Biochemist: A proline sits at the end of a strand in the site on our target, small ribosomal subunit protein cS23. The binder is a helical miniprotein of 80 residues.

Target sequence: MQKFVWKVVCLENKIAICLDQQLADKTSPVTEYFFWPQSDAWDELNKLLESKPWITLSNRIFVLNILTDLINYWDEKKSFDQSDWPLLKEKFPDVVFIYIK

Starting binder: NELEEEIDEYLDIIEKQLKSVIELYEERKSKGEDLSAVLYILESLISLVEELSKMADSDNKKIKRVFKRVKNRYEEVKNQ

A model of the two together, with the target as the first chain:
């Protein structure tokens, strides 16, 4: 079964976001990095994922809902640091945080 | 073949990811800011290229070229 995983980099004033896909033991990239709020990463990622015919509407809605929650949480807090790690793992268990300041 | 075309597309995405990381690197370097995030992203890219190399033919020149570019940037930033 195919699985999609967000990879997130938490910077001082923005987050960098890209999507990977996993099938069996294989991981491959789906998207380039987009930076929120430097650009409208949600809109850019929605358009990019919509253009990929192997990504179902159901999968696209699922991953974008996670992204929406992440962006809203980040916008509320404005930054994350190492002390936020346990809560981020609890709130976003399906997100891979590559780096937190 | 179809697999090689998929791998070529994935490598194009990785090259776009590398471009973004290099832009971040140059910005932070010019401001004297911490480069740890750049290193972690580059490590992630190295891992991704390694995963793709397991799928590709052993003589895939584009994978070797992309791996070398990512690795060289990693070493450059690490030695700052």
């Amino acid at each position: 079964m195919q699985k999609f995983v967000w990879k997130v980099v938490c910077l001082e004033n923005k987050i960098a976001i890209c999507l990977d896909q996993q099938l069996a033991d294989k991981t491959s990239p789906v998207t380039e990095y987009f930076f929120w709020p430097q650009s409208d990463a949600w809109d850019e990622l929605n358009k990019l994922l919509e253009s990929k015919p192997w990504i179902t509407l159901s999968n696209r809605i699922f991953v974008l809902n996670i992204l929406t929650d992440l962006i809203n949480y980040w916008d509320e807090k404005k930054s994350f640091d190492q002390s936020d790690w346990p809560l981020l793992k609890e709130k976003f268990p399906d997100v891979v945080f590559i780096y937190i300041k | 073949n179809e697999l090689e075309e998929e791998i070529d597309e994935y490598l194009d995405i990785i090259e776009k990811q590398l471009k973004s990381v290099i832009e971040l690197y140059e910005e932070r370097k010019s401001k004297g800011e911490d480069l740890s995030a750049v290193l972690y992203i580059l490590e992630s890219l190295i891992s991704l290229v390694e995963e793709l190399s397991k799928m590709a033919d052993s003589d895939n020149k584009k994978i070797k070229r992309v791996f070398k570019r990512v690795k060289n940037r990693y070493e450059e930033v690490k030695n700052q």

How do they meet?

Structural biologist: The binder's first two helices lie over strands and loops of the target, from that proline, P29, to Y99. Every structure and outcome here is predicted rather than measured. Each round alters the best binder so far, the parent.

Biochemist: Would E6->Q, V38->A and E51->N together compromise the binder's hold?

Structural biologist: Yes, probably severely, and no reliable bound arrangement emerges. In the parent, E6 and V38 make no lasting target contact and E51 only grazes the target's D25 and T27, so the contacts don't explain it.

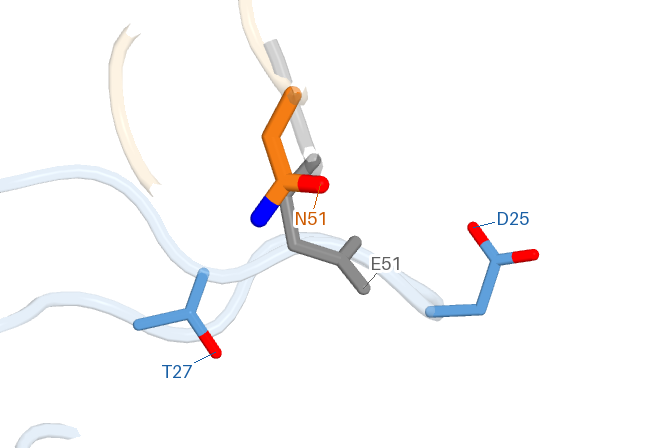
E51->N near target D25 and T27, with the old side chain gray, the new one orange and target residues blue. Here and below, any dashes link polar atoms that lie close in one sampled model; the text counts only contacts that most of the models share.

Biochemist: Is combining I13->H, R28->M and I41->F favourable or unfavourable?

Structural biologist: Strongly unfavourable, by prediction, with the binder's placement left uncertain. In the first helix, I13 rests on the target's P29, V30 and T31, and R28 forms a salt bridge with its E12. In the second, I41 lies against target V9 and Y33. Any of the three changes could be responsible.

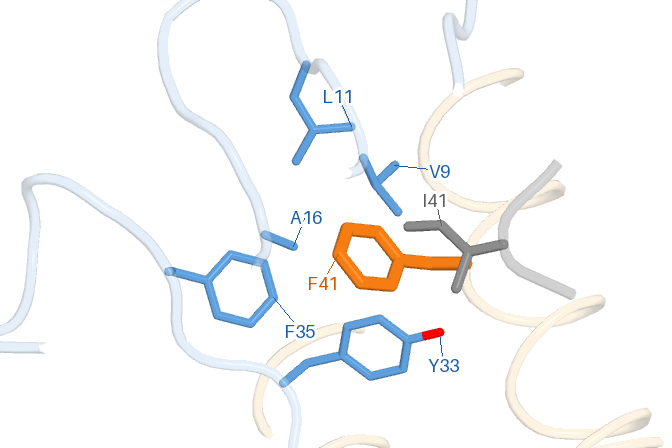
I41->F with target V9, L11, Y33 and F35.

Biochemist: Does the variant with R28->H, I41->F and E51->N show enhanced affinity over the parent?

Structural biologist: No, predicted affinity is greatly diminished, and the complex is ill-defined. Histidine is shorter than arginine and mostly uncharged, a poor partner for target E12, while phenylalanine may crowd target V9 and Y33. Neither idea is tested separately.

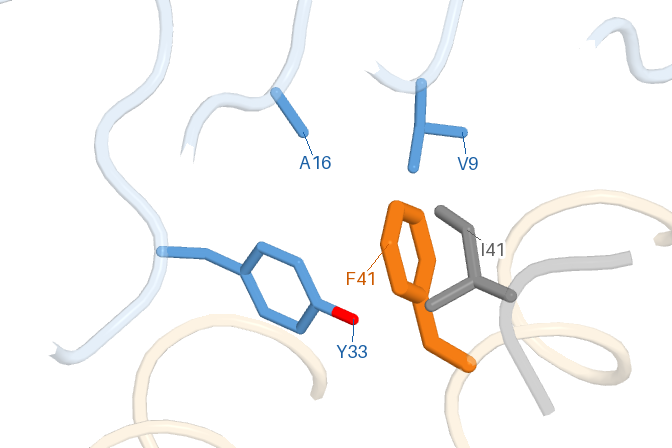
I41->F with target V9, A16 and Y33.

Biochemist: Would Y10->Q, I13->V and S36->I loosen the hold?

Structural biologist: Likely so, though a complex still forms in the model. All three keep their neighbours, and Q10 adds a hydrogen bond to target S28. However, binder S44 loses its hydrogen bond to target K7, and binder E33 and D34 approach the like-charged target E12. Those shifts may outweigh the gain.

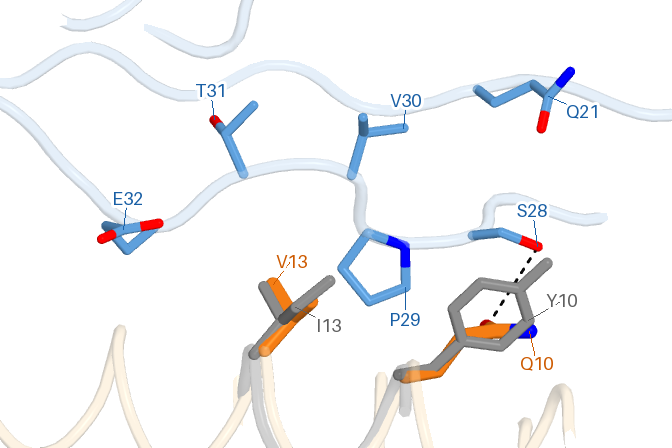
I13->V and Y10->Q with target Q21 and S28 through E32.

Biochemist: Is Q17->S alone favourable or unfavourable?

Structural biologist: Very unfavourable in the prediction, which finds no convincing way to dock it. Q17, in the first helix, hydrogen-bonds to the backbone of target T31 and lies against E32 and Y33 in the same loop. Serine is presumably too short to do either.

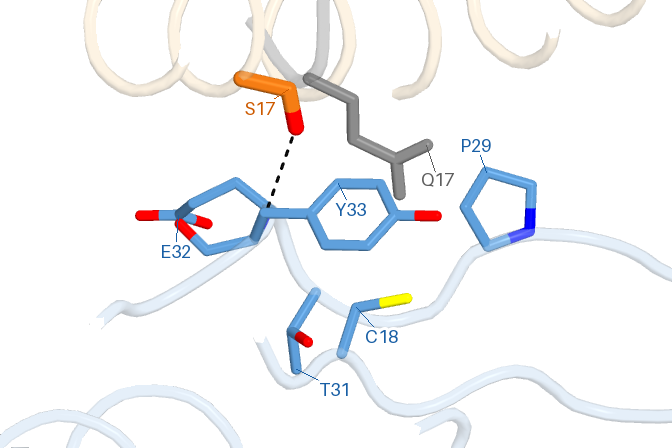
Q17->S with target T31, E32 and Y33.

Biochemist: Do Q17->H, D34->M and Y40->M enhance affinity?

Structural biologist: No, it is expected to fall sharply, with no dependable complex. Besides replacing the glutamine that reaches target T31, this removes the Y40 ring from target Y99 and alters D34, a loop residue that only brushes Y99. Their shares can't be separated.

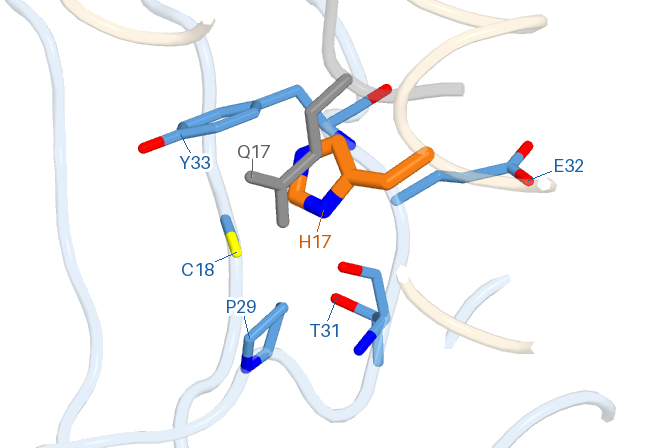
Q17->H with target T31, E32 and Y33.

Biochemist: Would I13->F compromise the hold?

Structural biologist: Yes, probably badly; the model cannot place this variant with confidence. Phenylalanine is hydrophobic too, so I infer that the surface formed by target P29, V30 and T31 needs isoleucine's compact, branched shape.

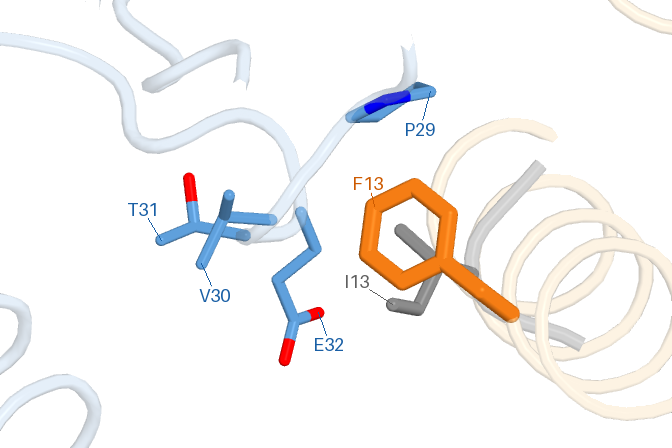
I13->F with target P29, V30, T31 and E32.

Biochemist: How would you call I13->Y, S20->I and A37->V?

Structural biologist: Strongly unfavourable, as computed, and without a trustworthy pose. Position 13 again receives a ring. S20 against target F35 and A37 against target Y99 also become bulkier, so crowding is plausible at all three.

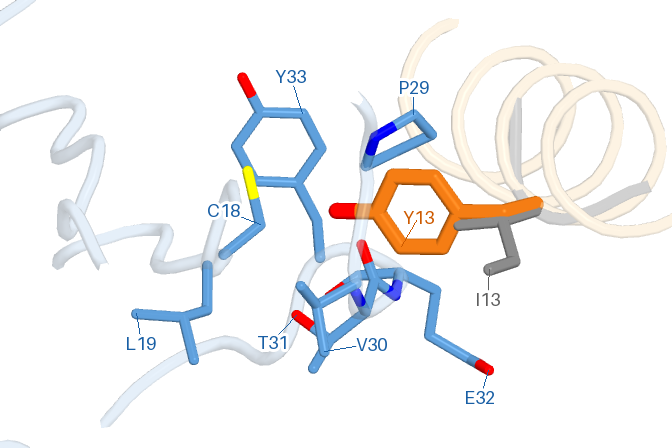
I13->Y, overlaid on the parent's pose, with target P29 through Y33.

Biochemist: Does a variant with K16->Y, A37->Q and L48->V bind better than the parent?

Structural biologist: No, far more weakly by prediction, and its position is unresolved. Tyrosine cannot keep K16's salt bridge to target E32, glutamine needs more room beside target Y99, and valine has less reach than L48, which covers target T27, S28 and P29. Each might contribute.

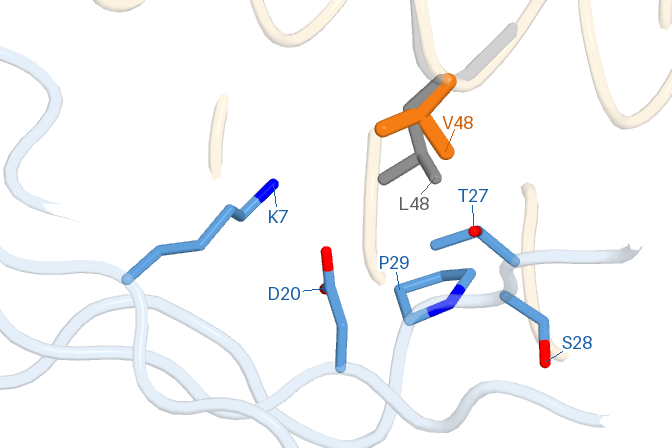
L48->V, overlaid on the parent's pose, with target K7, D20, T27, S28 and P29.

Biochemist: Would E51->R weaken the hold?

Structural biologist: Yes, the model suggests a large loss and offers no firm pose. E51, in the second helix, hardly meets target D25 and T27, so its contacts explain little. Perhaps arginine is too large there, or its charge is unwelcome near target K26.

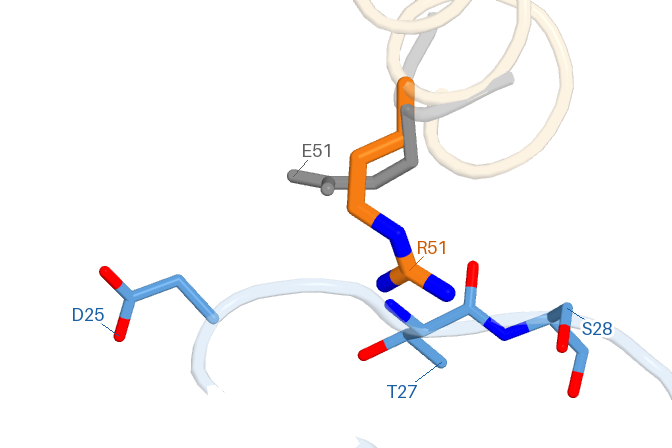
E51->R, overlaid on the parent's pose, with target D25, T27 and S28.

Biochemist: Is S36->E favourable or unfavourable?

Structural biologist: Favourable, by prediction, and it becomes the parent. Both side chains sit against target Y99, while binder M55 loses touch with target K26, so the contacts give no clear reason. Glutamate may cover more of the ring, or steady the start of the second helix.

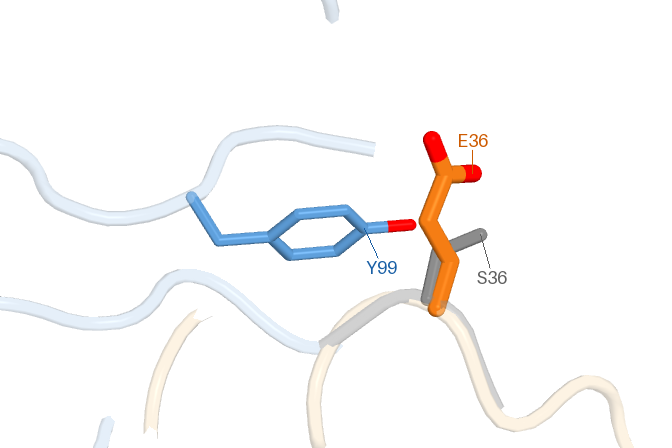
S36->E with target Y99.

Biochemist: Does Q17->N enhance affinity over this new parent?

Structural biologist: No, computed affinity is much diminished, and no credible complex appears. Asparagine keeps the amide but is one carbon shorter, which suggests that reaching the backbone of target T31 takes glutamine's full length.

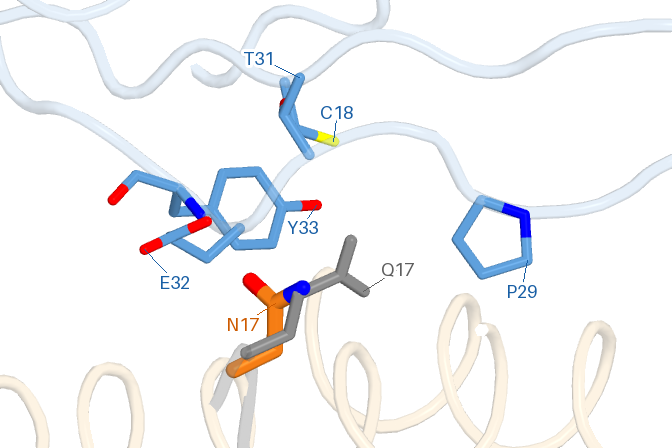
Q17->N, overlaid on the parent's pose, with target T31, E32 and Y33.

Biochemist: Would I13->V, E27->S and E51->R compromise the hold?

Structural biologist: Very likely, and heavily, with the docking again uncertain. Valine offers target P29 less surface, serine cannot keep E27's salt bridge to target K14, and arginine at 51 has already fared poorly alone.

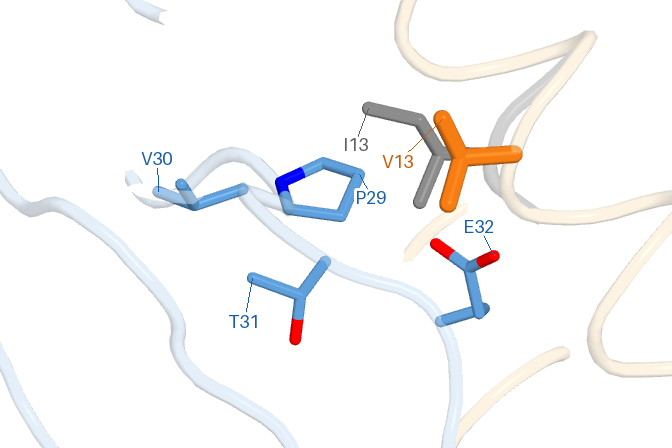
I13->V, overlaid on the parent's pose, with target P29 through E32.

Biochemist: Which way does I13->M go?

Structural biologist: It is predicted to be very unfavourable, yielding no settled pose. Methionine is similar in volume but unbranched and flexible, so shape again seems to matter against target P29, V30 and T31.

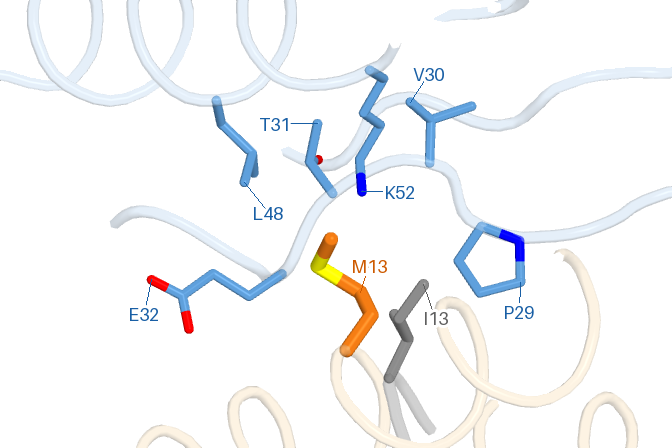
I13->M with target P29 through E32.

Biochemist: Do E33->K, L48->Y and E51->N give enhanced affinity?

Structural biologist: Yes, predicted affinity is enhanced, and all three pass into the parent. L48 lay against target T27 and P29. Y48 keeps P29, adds S28 and D20, and hydrogen-bonds to target K7 and D20, so both its ring and its hydroxyl seem useful. N51 turns a glancing contact into a hydrogen bond with the backbone of target T27. K33, in the binder's loop, now skims target E12, and nearby D34 gains a hydrogen bond to target Y99. No replacement earns sole credit, and E51->N also featured in two poor combinations.

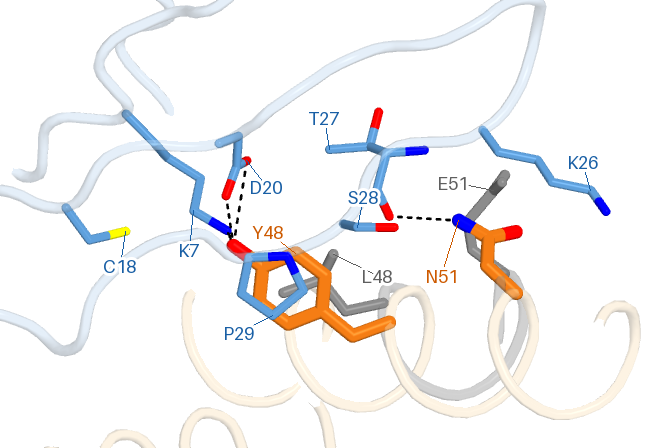
L48->Y and E51->N with target K7, D20, T27, S28 and P29.

Biochemist: Would I13->Q compromise this parent's hold?

Structural biologist: Yes, probably by a wide margin. Yet Q13 keeps contact with target P29, V30 and T31 and adds a hydrogen bond to the backbone of target E32. The contacts alone don't explain the drop; burying a flexible, polar side chain may cost more than that bond returns.

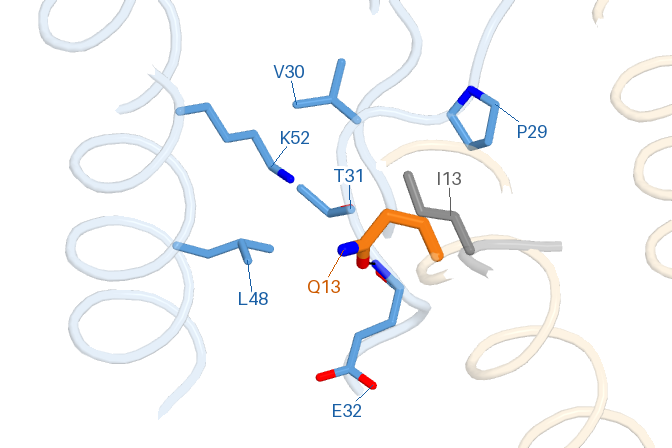
I13->Q with target P29 through E32.

Biochemist: Are Y10->L, Q17->Y and E36->W favourable or unfavourable together?

Structural biologist: Strongly unfavourable, as modelled. L10 gives up the tyrosine's hydrogen bond to target Q21 and its contact with P29. Y17 touches target C18 but loses the bond to T31. W36 finds no steady partner, and binder D34, A37 and Y40 all leave target Y99. Several anchors go at once.

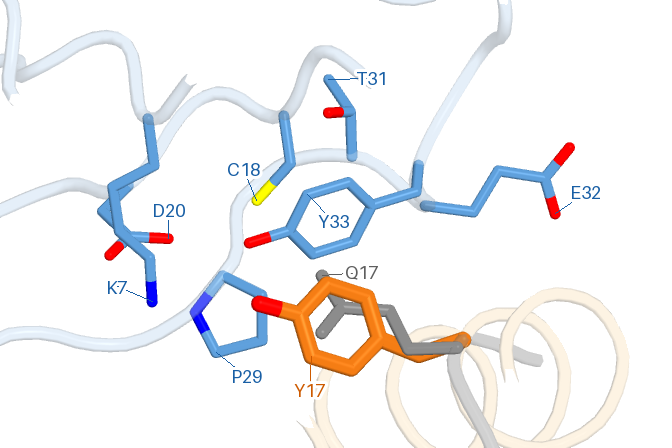
Q17->Y with target C18, T31, E32 and Y33.

Biochemist: Does N51->Q show enhanced affinity?

Structural biologist: No, predicted affinity is comparable, and the parent stays. Both amides hydrogen-bond to the backbone of target T27. Glutamine adds some contact with that residue, and binder Y10 gains a bond to target S28, without evident benefit.

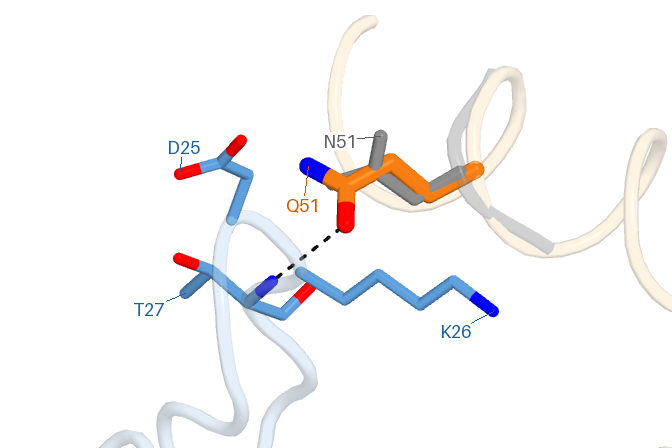
N51->Q with target D25, K26 and T27.

Biochemist: Which design comes out best overall?

Structural biologist: The one carrying E33->K, S36->E, L48->Y and E51->N. It is predicted to bind far better than the start, with a confidently modelled interface.

Final binder: NELEEEIDEYLDIIEKQLKSVIELYEERKSKGKDLEAVLYILESLISYVENLSKMADSDNKKIKRVFKRVKNRYEEVKNQ

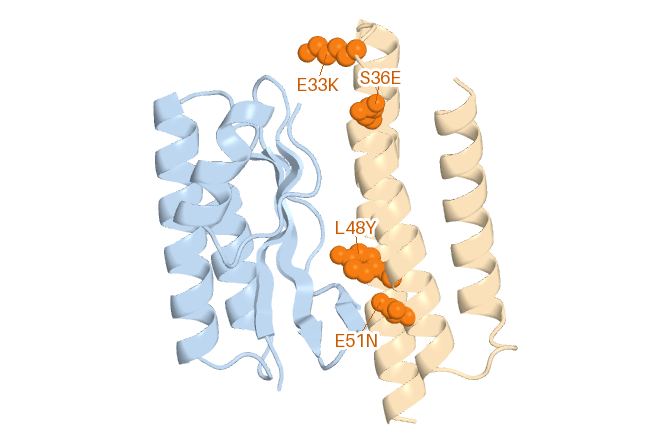
The final complex, with the target pale blue, the binder pale orange and side chains that differ from the start as orange spheres.

Biochemist: So what does this target want from a binder?

Structural biologist: The predictions favour a close fit along the target's P29 to Y33 stretch: branched, hydrophobic isoleucine at binder position 13, and glutamine at 17 to reach the T31 backbone. They favour glutamate at 36 beside target Y99. As a package with lysine at 33, they favour tyrosine at 48, bridging target K7 and D20, and an amide at 51 for the T27 backbone, where asparagine and glutamine do equally well.

The best design also keeps Y10 on target P29, A37 and Y40 on Y99, I41 on V9 and Y33, and salt bridges from E27 and R28 to target K14 and E12, though none of these is tested alone. The predictions argue against rings or flexible unbranched chains at 13, shorter side chains at 17 and arginine at 51, and against assuming that an extra hydrogen bond means a tighter hold.